Designing a minibinder against Caenorhabditis UGT-50

The target is isoform b of the putative UDP-glucuronosyltransferase ugt-50 from Caenorhabditis.

Target sequence: MHYSQMRWMFFCLTALLHGSFIVNAAKILVYCPSISKSHVLLCSKYADLLHNAGHDTVLFIPSYSKLLDNYDGAKHAKVWRLHNVTEAYDTKLGTLANVMENSHIGFIDRLTFDADFWIDMCADLLGKLPEMQHIIDYKFDLVIYNEIDPCTPAIVRLFNIPKTVLLSSEAIMDKVAWNLGKPMTTFAES

Starting binder: NDKEELLLFLIFIEFLEEGLATKVERKMFEAFLKRFVKKNKKNKDPDIRKVYEKAKKVLEKEEKK

In silico complex, binder last:
Amino acid sequence: MHYSQMRWMFFCLTALLHGSFIVNAAKILVYCPSISKSHVLLCSKYADLLHNAGHDTVLFIPSYSKLLDNYDGAKHAKVWRLHNVTEAYDTKLGTLANVMENSHIGFIDRLTFDADFWIDMCADLLGKLPEMQHIIDYKFDLVIYNEIDPCTPAIVRLFNIPKTVLLSSEAIMDKVAWNLGKPMTTFAES
Amino acid sequence: NDKEELLLFLIFIEFLEEGLATKVERKMFEAFLKRFVKKNKKNKDPDIRKVYEKAKKVLEKEEKK
Repeated sequence: MHYSQMRWMFFCLTALLHGSFIVNAAKILVYCPSISKSHVLLCSKYADLLHNAGHDTVLFIPSYSKLLDNYDGAKHAKVWRLHNVTEAYDTKLGTLANVMENSHIGFIDRLTFDADFWIDMCADLLGKLPEMQHIIDYKFDLVIYNEIDPCTPAIVRLFNIPKTVLLSSEAIMDKVAWNLGKPMTTFAES
Repeated sequence: NDKEELLLFLIFIEFLEEGLATKVERKMFEAFLKRFVKKNKKNKDPDIRKVYEKAKKVLEKEEKK
């Protein structure tokens, strides 16, 4: 048996076993605006992990940073992009970072200090809603999100996604399984 | 994108009213809504007035908690 045939047979066998055990296989959206390279890489890592676990996983990267317009680290998960979301993310972020670098305020206070910046980015994304109809039509079961992104509530409501999981833990697989197996709506608890 | 911004604030209000926001999200949405209320105290645009009144109501309710 050739090495490539052995890999193919192993892949097919693991897919069949996952299909047999996955009663609650889900359509999972990993919501990942391109705010930084490290953020996109983290999103990509978890998207591939969830894909390899047998979920129908899409890494969605709306382009905030032009420098990261085609950047991701995903090797297995499907990647959906939205280009030209905003004109001035990199310029505005650089300006705000210079002001905030000399401040002693906490991270959450920094977000509220520059509230117009984050609200404007989200409003720009929502202005592209007609270009996102295919995401709505896909009917995702669960969204993976960053808690500090003010656009996630809009993604939840406008894409009609019933369940959410924070992107912040190595236990992401356990959190996903728990939420899929428990229809309770405790997503608002931190 | 004034229309999209108002929609976003309405969604924040809904999340606060329904208890859907995390502790971090609640602090963030309240801060955004307080800024919006302060900014639009005298704005007479009818769409802004509707969101303004809803924002004031939910912020008053959150203060009582």

Every structure and outcome here is a computed prediction, not a laboratory measurement.

The starting binder serves as the working design. Its Glu14, on the first helix, forms a salt bridge with target Arg157, while its Lys23, on the second, has no lasting contact. What consequence do the replacements E14S and K23P have for binding?

Prediction: Binding becomes much weaker, and the binder cannot be placed reliably. Serine gives up the charge pair and proline may disturb the helix, so either could be responsible. Neither is kept.

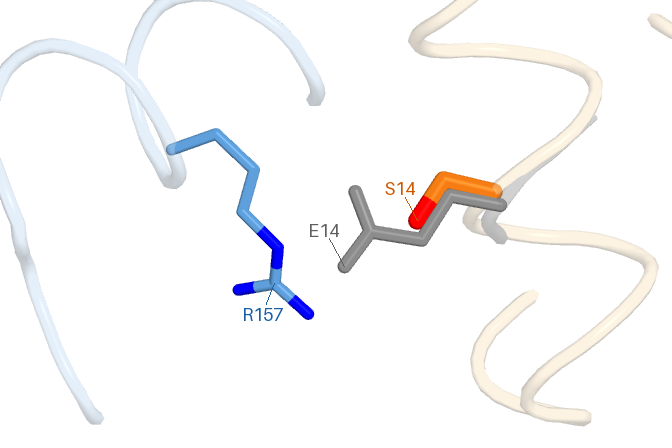
E14S on the earlier pose beside target Arg157, with the old side chain gray, the new one orange and target residues blue. Dashes in these pictures mark polar contacts in a single prediction; a bond that most other predictions lack is treated as absent in the text.

Binder Phe9, on the first helix, rests against target Ile119. Does F9Q sacrifice binding strength?

Prediction: Yes, strength is sacrificed. Glutamine only grazes Ile119, and its polar amide is probably a poorer cover for that hydrocarbon side chain than a ring. Phe9 stays.

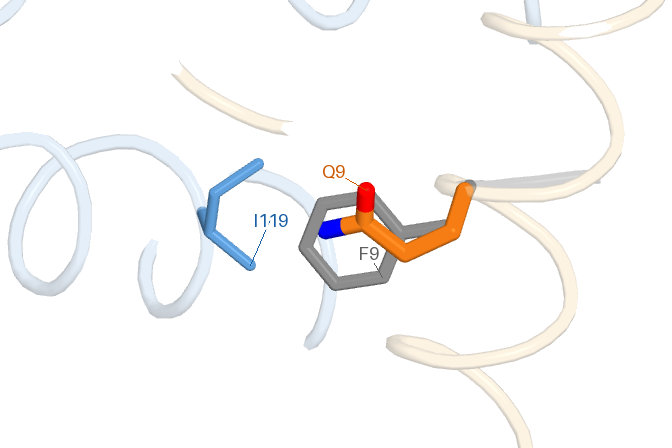
F9Q beside target Ile119.

Binder Val24, early in the second helix, lies against target Glu147. Can you tell me whether V24K improves or worsens binding?

Prediction: It worsens it greatly, leaving no dependable binding arrangement. Lysine might seem a natural partner for Glu147, but target Phe107, Ile108 and Ile148 are also near, and this oily neighbourhood may reject a charge. Val24 stays.

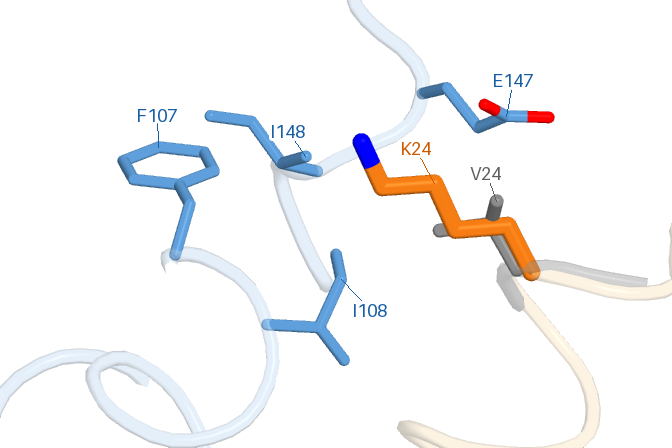
V24K on the earlier pose, among target Phe107, Ile108, Glu147 and Ile148.

On the binder's first helix, Leu8 touches target Ile119 and Cys122, and Phe12 touches Ile119. On its second, Glu25 brushes target Tyr145 and Lys39 pairs with target Asp116. Statement: L8Q, F12L, E25M and K39R together would impair recognition of the target. True?

Prediction: True, recognition would be severely impaired, with no credible complex. A polar group at 8 and a smaller side chain at 12 could both spoil hydrophobic packing, though no replacement can be singled out. All are dropped.

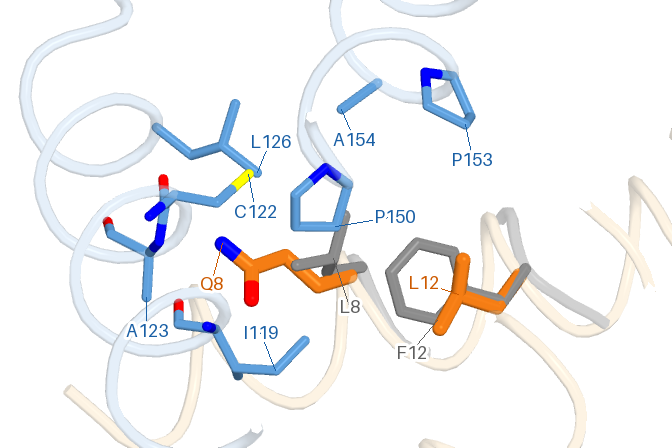
L8Q and F12L on the earlier pose, near target Ile119, Cys122, Pro150 and Pro153.

In the binder's second helix, Val24 meets target Glu147 and Phe29 meets target Pro153. Is binding enhanced by the variant with V24I and F29Y?

Prediction: Yes, enhanced. Both residues keep their partners, while binder Phe12 now reaches Pro153 and binder Glu25 hydrogen-bonds to target Tyr145. The slightly larger side chains may seat the binder more snugly, but their shares cannot be separated. Both enter the working design.

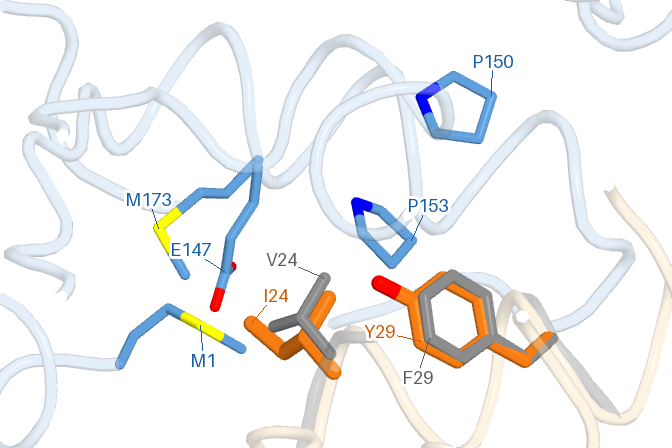
V24I and F29Y, with the old binder overlaid on the new pose, near target Glu147, Pro150 and Pro153.

Binder Thr22, in the loop between the first two helices, now hydrogen-bonds to target Glu147. What consequence does T22Y have for binding?

Prediction: Binding becomes weaker. Tyrosine leans on target Leu166, and binder Ile24 reaches target Phe107, but the hydrogen bond is gone. The new packing apparently does not repay the loss of a short, well-placed hydroxyl. Thr22 stays.

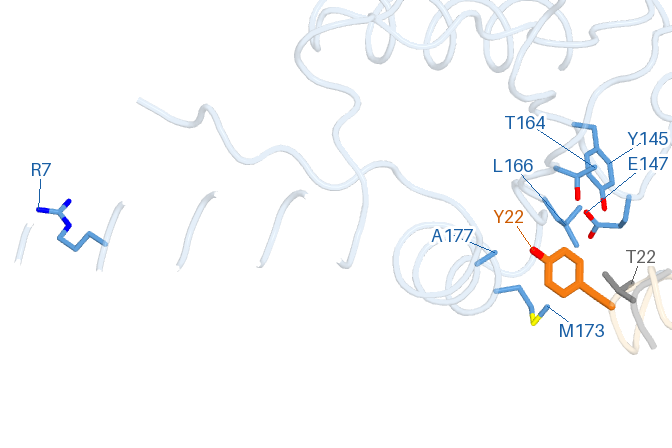
T22Y near target Tyr145, Glu147 and Leu166.

Binder Glu5, on the first helix, touches target Ile119 and sits close to the like charge of target Asp120. Does E5K sacrifice binding strength?

Prediction: No, strength improves. Lysine keeps the Ile119 contact and forms a salt bridge with Asp120, while binder Ile24 gains target Phe107. Turning repulsion into attraction is the likely reason. E5K joins the working design.

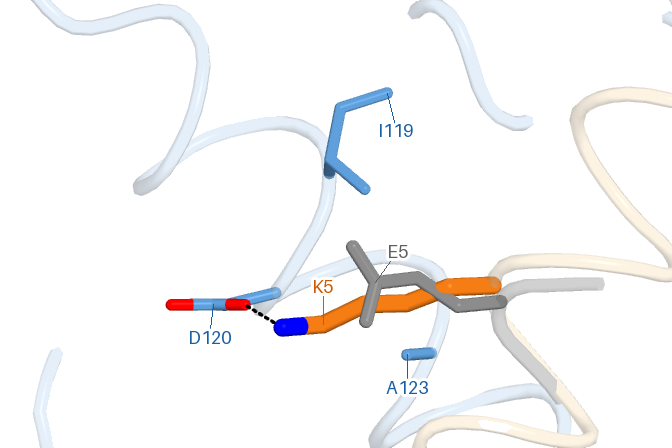
E5K beside target Ile119, Asp120 and Ala123.

Binder Lys27, on the second helix, lies against target Ile108. Does K27E improve or worsen binding?

Prediction: Neither; it looks neutral. Glutamate touches Ile108 too, suggesting that the contact depends on the side chain's carbon stem more than its charge. The working design is unchanged.

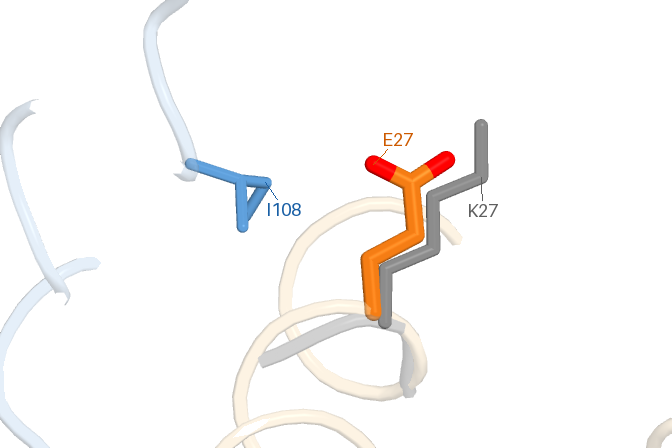
K27E beside target Ile108.

Binder Arg35, further along the second helix, makes a salt bridge with target Asp116. Statement: R35Y would impair recognition of the target. True?

Prediction: Not true; recognition stays steady. Tyrosine hydrogen-bonds to Asp116 and rests on it and target Ala115, although binder Ile24 and Glu25 draw away from target Glu147. A neutral hydrogen-bonding group seems able to stand in for the charge. The replacement is not adopted.

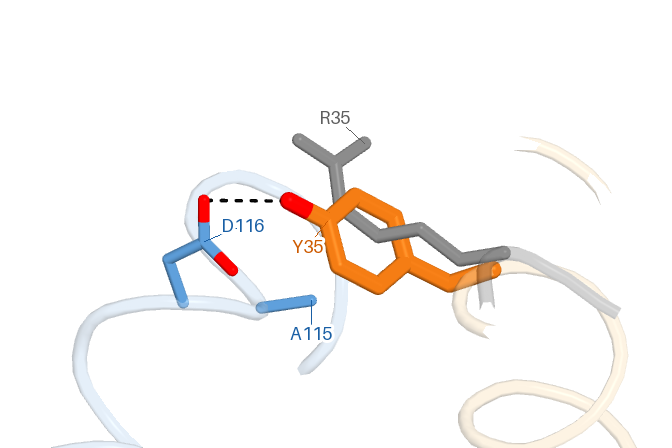
R35Y beside target Ala115 and Asp116.

Binder Glu14 pairs with target Arg157, while binder Glu25 hydrogen-bonds to target Tyr145 and touches Glu147. Is binding enhanced by the variant with E14K and E25D?

Prediction: No, it is sharply diminished, and the binder's position becomes uncertain. Lysine would face a like charge in Arg157, and aspartate may be too short to reach Tyr145. Either or both could matter, and both glutamates stay.

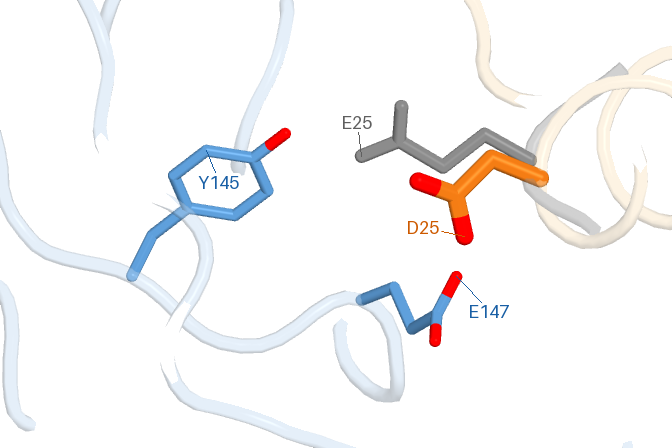
E25D on the earlier pose, beside target Tyr145 and Glu147.

Binder Leu6, on the first helix, has no regular partner, whereas binder Phe12 sits against target Ile119, Pro150 and Pro153. Binder Lys27 touches target Ile108, and binder Arg35 pairs with target Asp116. What consequence do L6N, F12Y, K27E and R35N have together?

Prediction: Binding becomes stronger. Tyr12 stays against Ile119 and Pro153 and hydrogen-bonds to the backbone of Pro150. Asn35 touches target Ala115 and hydrogen-bonds to Asp116, Glu27 keeps Ile108, and Asn6 remains free of the target. Binder Ile11, Met28 and Lys39 also gain packing against target Leu158, Asp149 and Asp116, respectively.

The backbone hydrogen bond is an appealing explanation, and K27E alone looked neutral, but nothing isolates the source of the gain. All four replacements enter the working design.

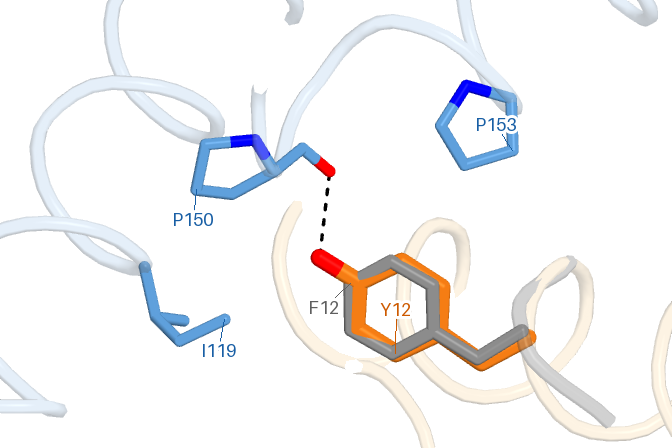
F12Y among target Ile119, Pro150 and Pro153.

Binder Leu7 touches target Leu158, and binder Leu8 touches target Ile119 and Cys122. On the second helix, Glu27 meets target Ile108 and Tyr29 meets target Pro153. Does combining L7A, L8H, E27Q and Y29I sacrifice binding strength?

Prediction: Yes, heavily, and no trustworthy complex emerges. Shrinking one leucine and making the other polar could strip away hydrophobic contact, though the other replacements may contribute. None is kept.

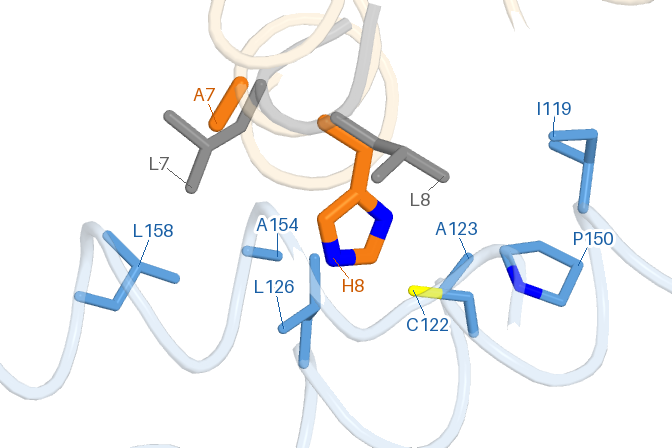
L8H and L7A on the earlier pose, near target Ile119, Cys122, Leu126 and Leu158.

Binder Glu53, on the third helix, makes no sustained contact with the target. Can you tell me whether E53L improves or worsens binding?

Prediction: Neither; it looks neutral. Leucine finds no partner either, presumably because the position is too far from the interface. Glu53 stays.

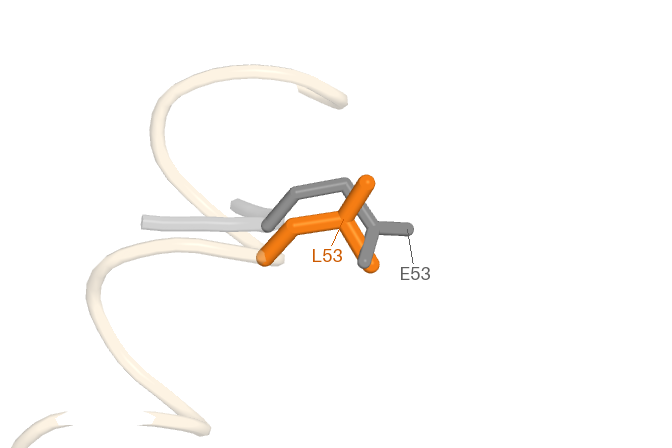
E53L, with no target residue near enough to be drawn.

Binder Tyr29 rests on target Pro153. Statement: Y29M would impair recognition of the target. True?

Prediction: Not true; recognition holds steady. Methionine also covers Pro153, so a ring seems unnecessary. Elsewhere, binder Phe15 and Glu18 engage target Arg157, while binder Tyr12 leaves target Ile119 and binder Asn35 loses its hydrogen bond to target Asp116. These shifts may offset one another. Tyr29 stays.

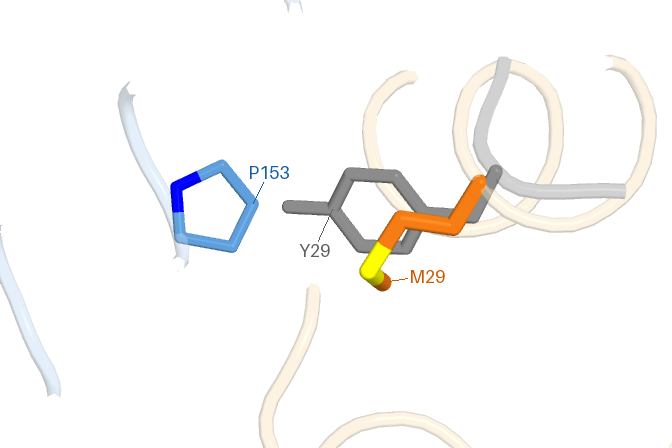
Y29M beside target Pro153.

Asn1, at the binder's tip, only skims target Asp120, Ala123 and Asp124. Is binding enhanced by the N1M variant?

Prediction: No, essentially unaltered. Methionine settles against Ala123, while binder Ile11 loses touch with target Leu158. A contact at a presumably mobile chain end may be worth little. Asn1 stays.

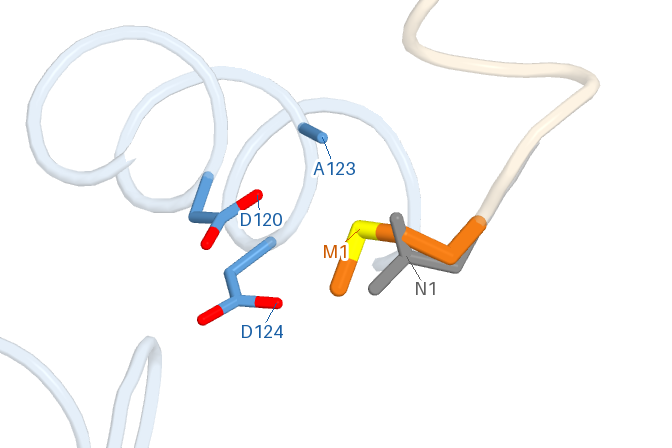
N1M near target Asp120, Ala123 and Asp124.

Binder Leu20, in the loop after the first helix, makes glancing contact with target Arg157. What consequence does L20M have for binding?

Prediction: None; binding is about the same. Methionine is just as marginal against Arg157, as might be expected of a similar side chain at the rim. Leu20 stays.

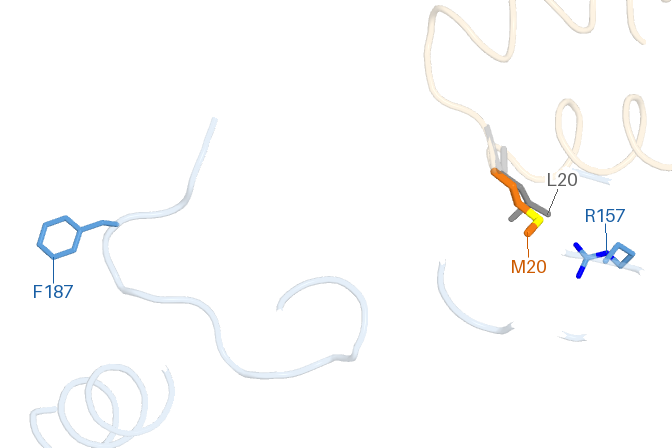
L20M near target Arg157 and Phe187.

Binder Tyr12 lies against target Ile119 and Pro153 and hydrogen-bonds to the backbone of Pro150. Does Y12R sacrifice binding strength?

Prediction: Yes, severely, and the binder no longer has a well-defined place on the target. Arginine can donate hydrogen bonds, but it probably brings a charge into a nonpolar site that suits an aromatic ring. Tyr12 stays.

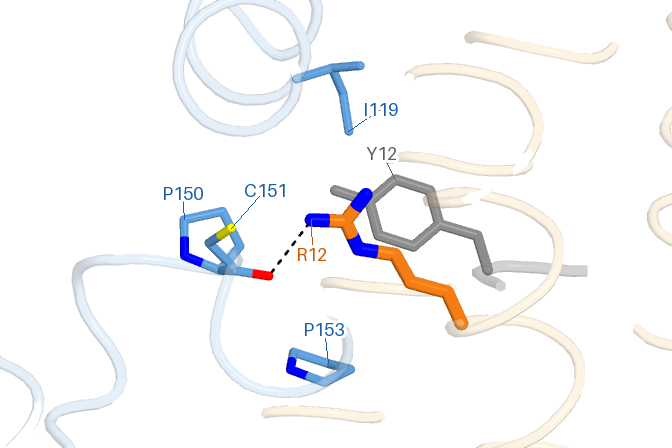
Y12R on the earlier pose, among target Ile119, Pro150, Cys151 and Pro153.

The best design overall carries E5K, L6N, F12Y, V24I, K27E, F29Y and R35N. It is predicted to bind far better than the starting binder, with a confidently modelled interface.

Final binder: NDKEKNLLFLIYIEFLEEGLATKIEREMYEAFLKNFVKKNKKNKDPDIRKVYEKAKKVLEKEEKK

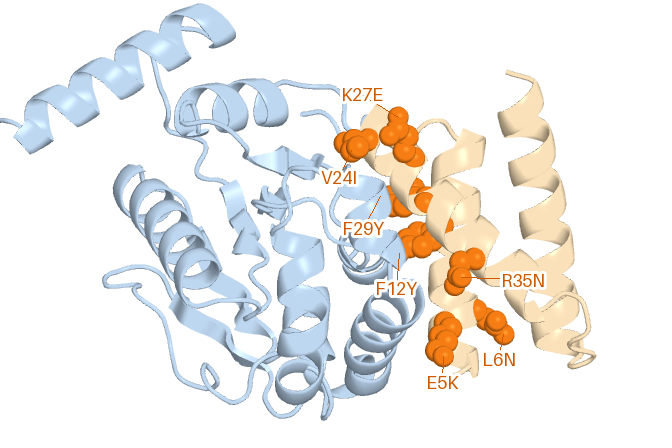
The final complex, with the target pale blue, the binder pale orange and side chains that differ from the start as orange spheres.

The predictions favor a hydrophobic face, built from the binder's first two helices, over the target surface around Ile119, Pro150 and Pro153. Binder Leu7, Leu8, Phe9, Ile11, Phe15, Met28 and Phe32 supply much of it, though of these only Phe9 was changed alone. Position 12 favors an aromatic ring, with tyrosine able to reach the target backbone. Position 24 favors a branched nonpolar side chain, and position 29 accepts tyrosine or methionine.

Around that face, the predictions favor matched polar partners: binder Lys5 for target Asp120, and a small hydrogen-bonding residue at binder 22, near target Glu147. Binder Glu14, Glu25 and Lys39 pair with target Arg157, Tyr145 and Asp116, though they were only replaced in combinations. Binder position 35 accepts charged or neutral hydrogen-bond donors, and positions 1, 20, 27 and 53 tolerate the replacements tried.

The predictions disfavor a positive charge at binder 12 or 24, an acid at 5, glutamine at 9 and a bulky ring at 22. Less certainly, they also disfavor polar side chains at 8 and giving up the glutamate at 14.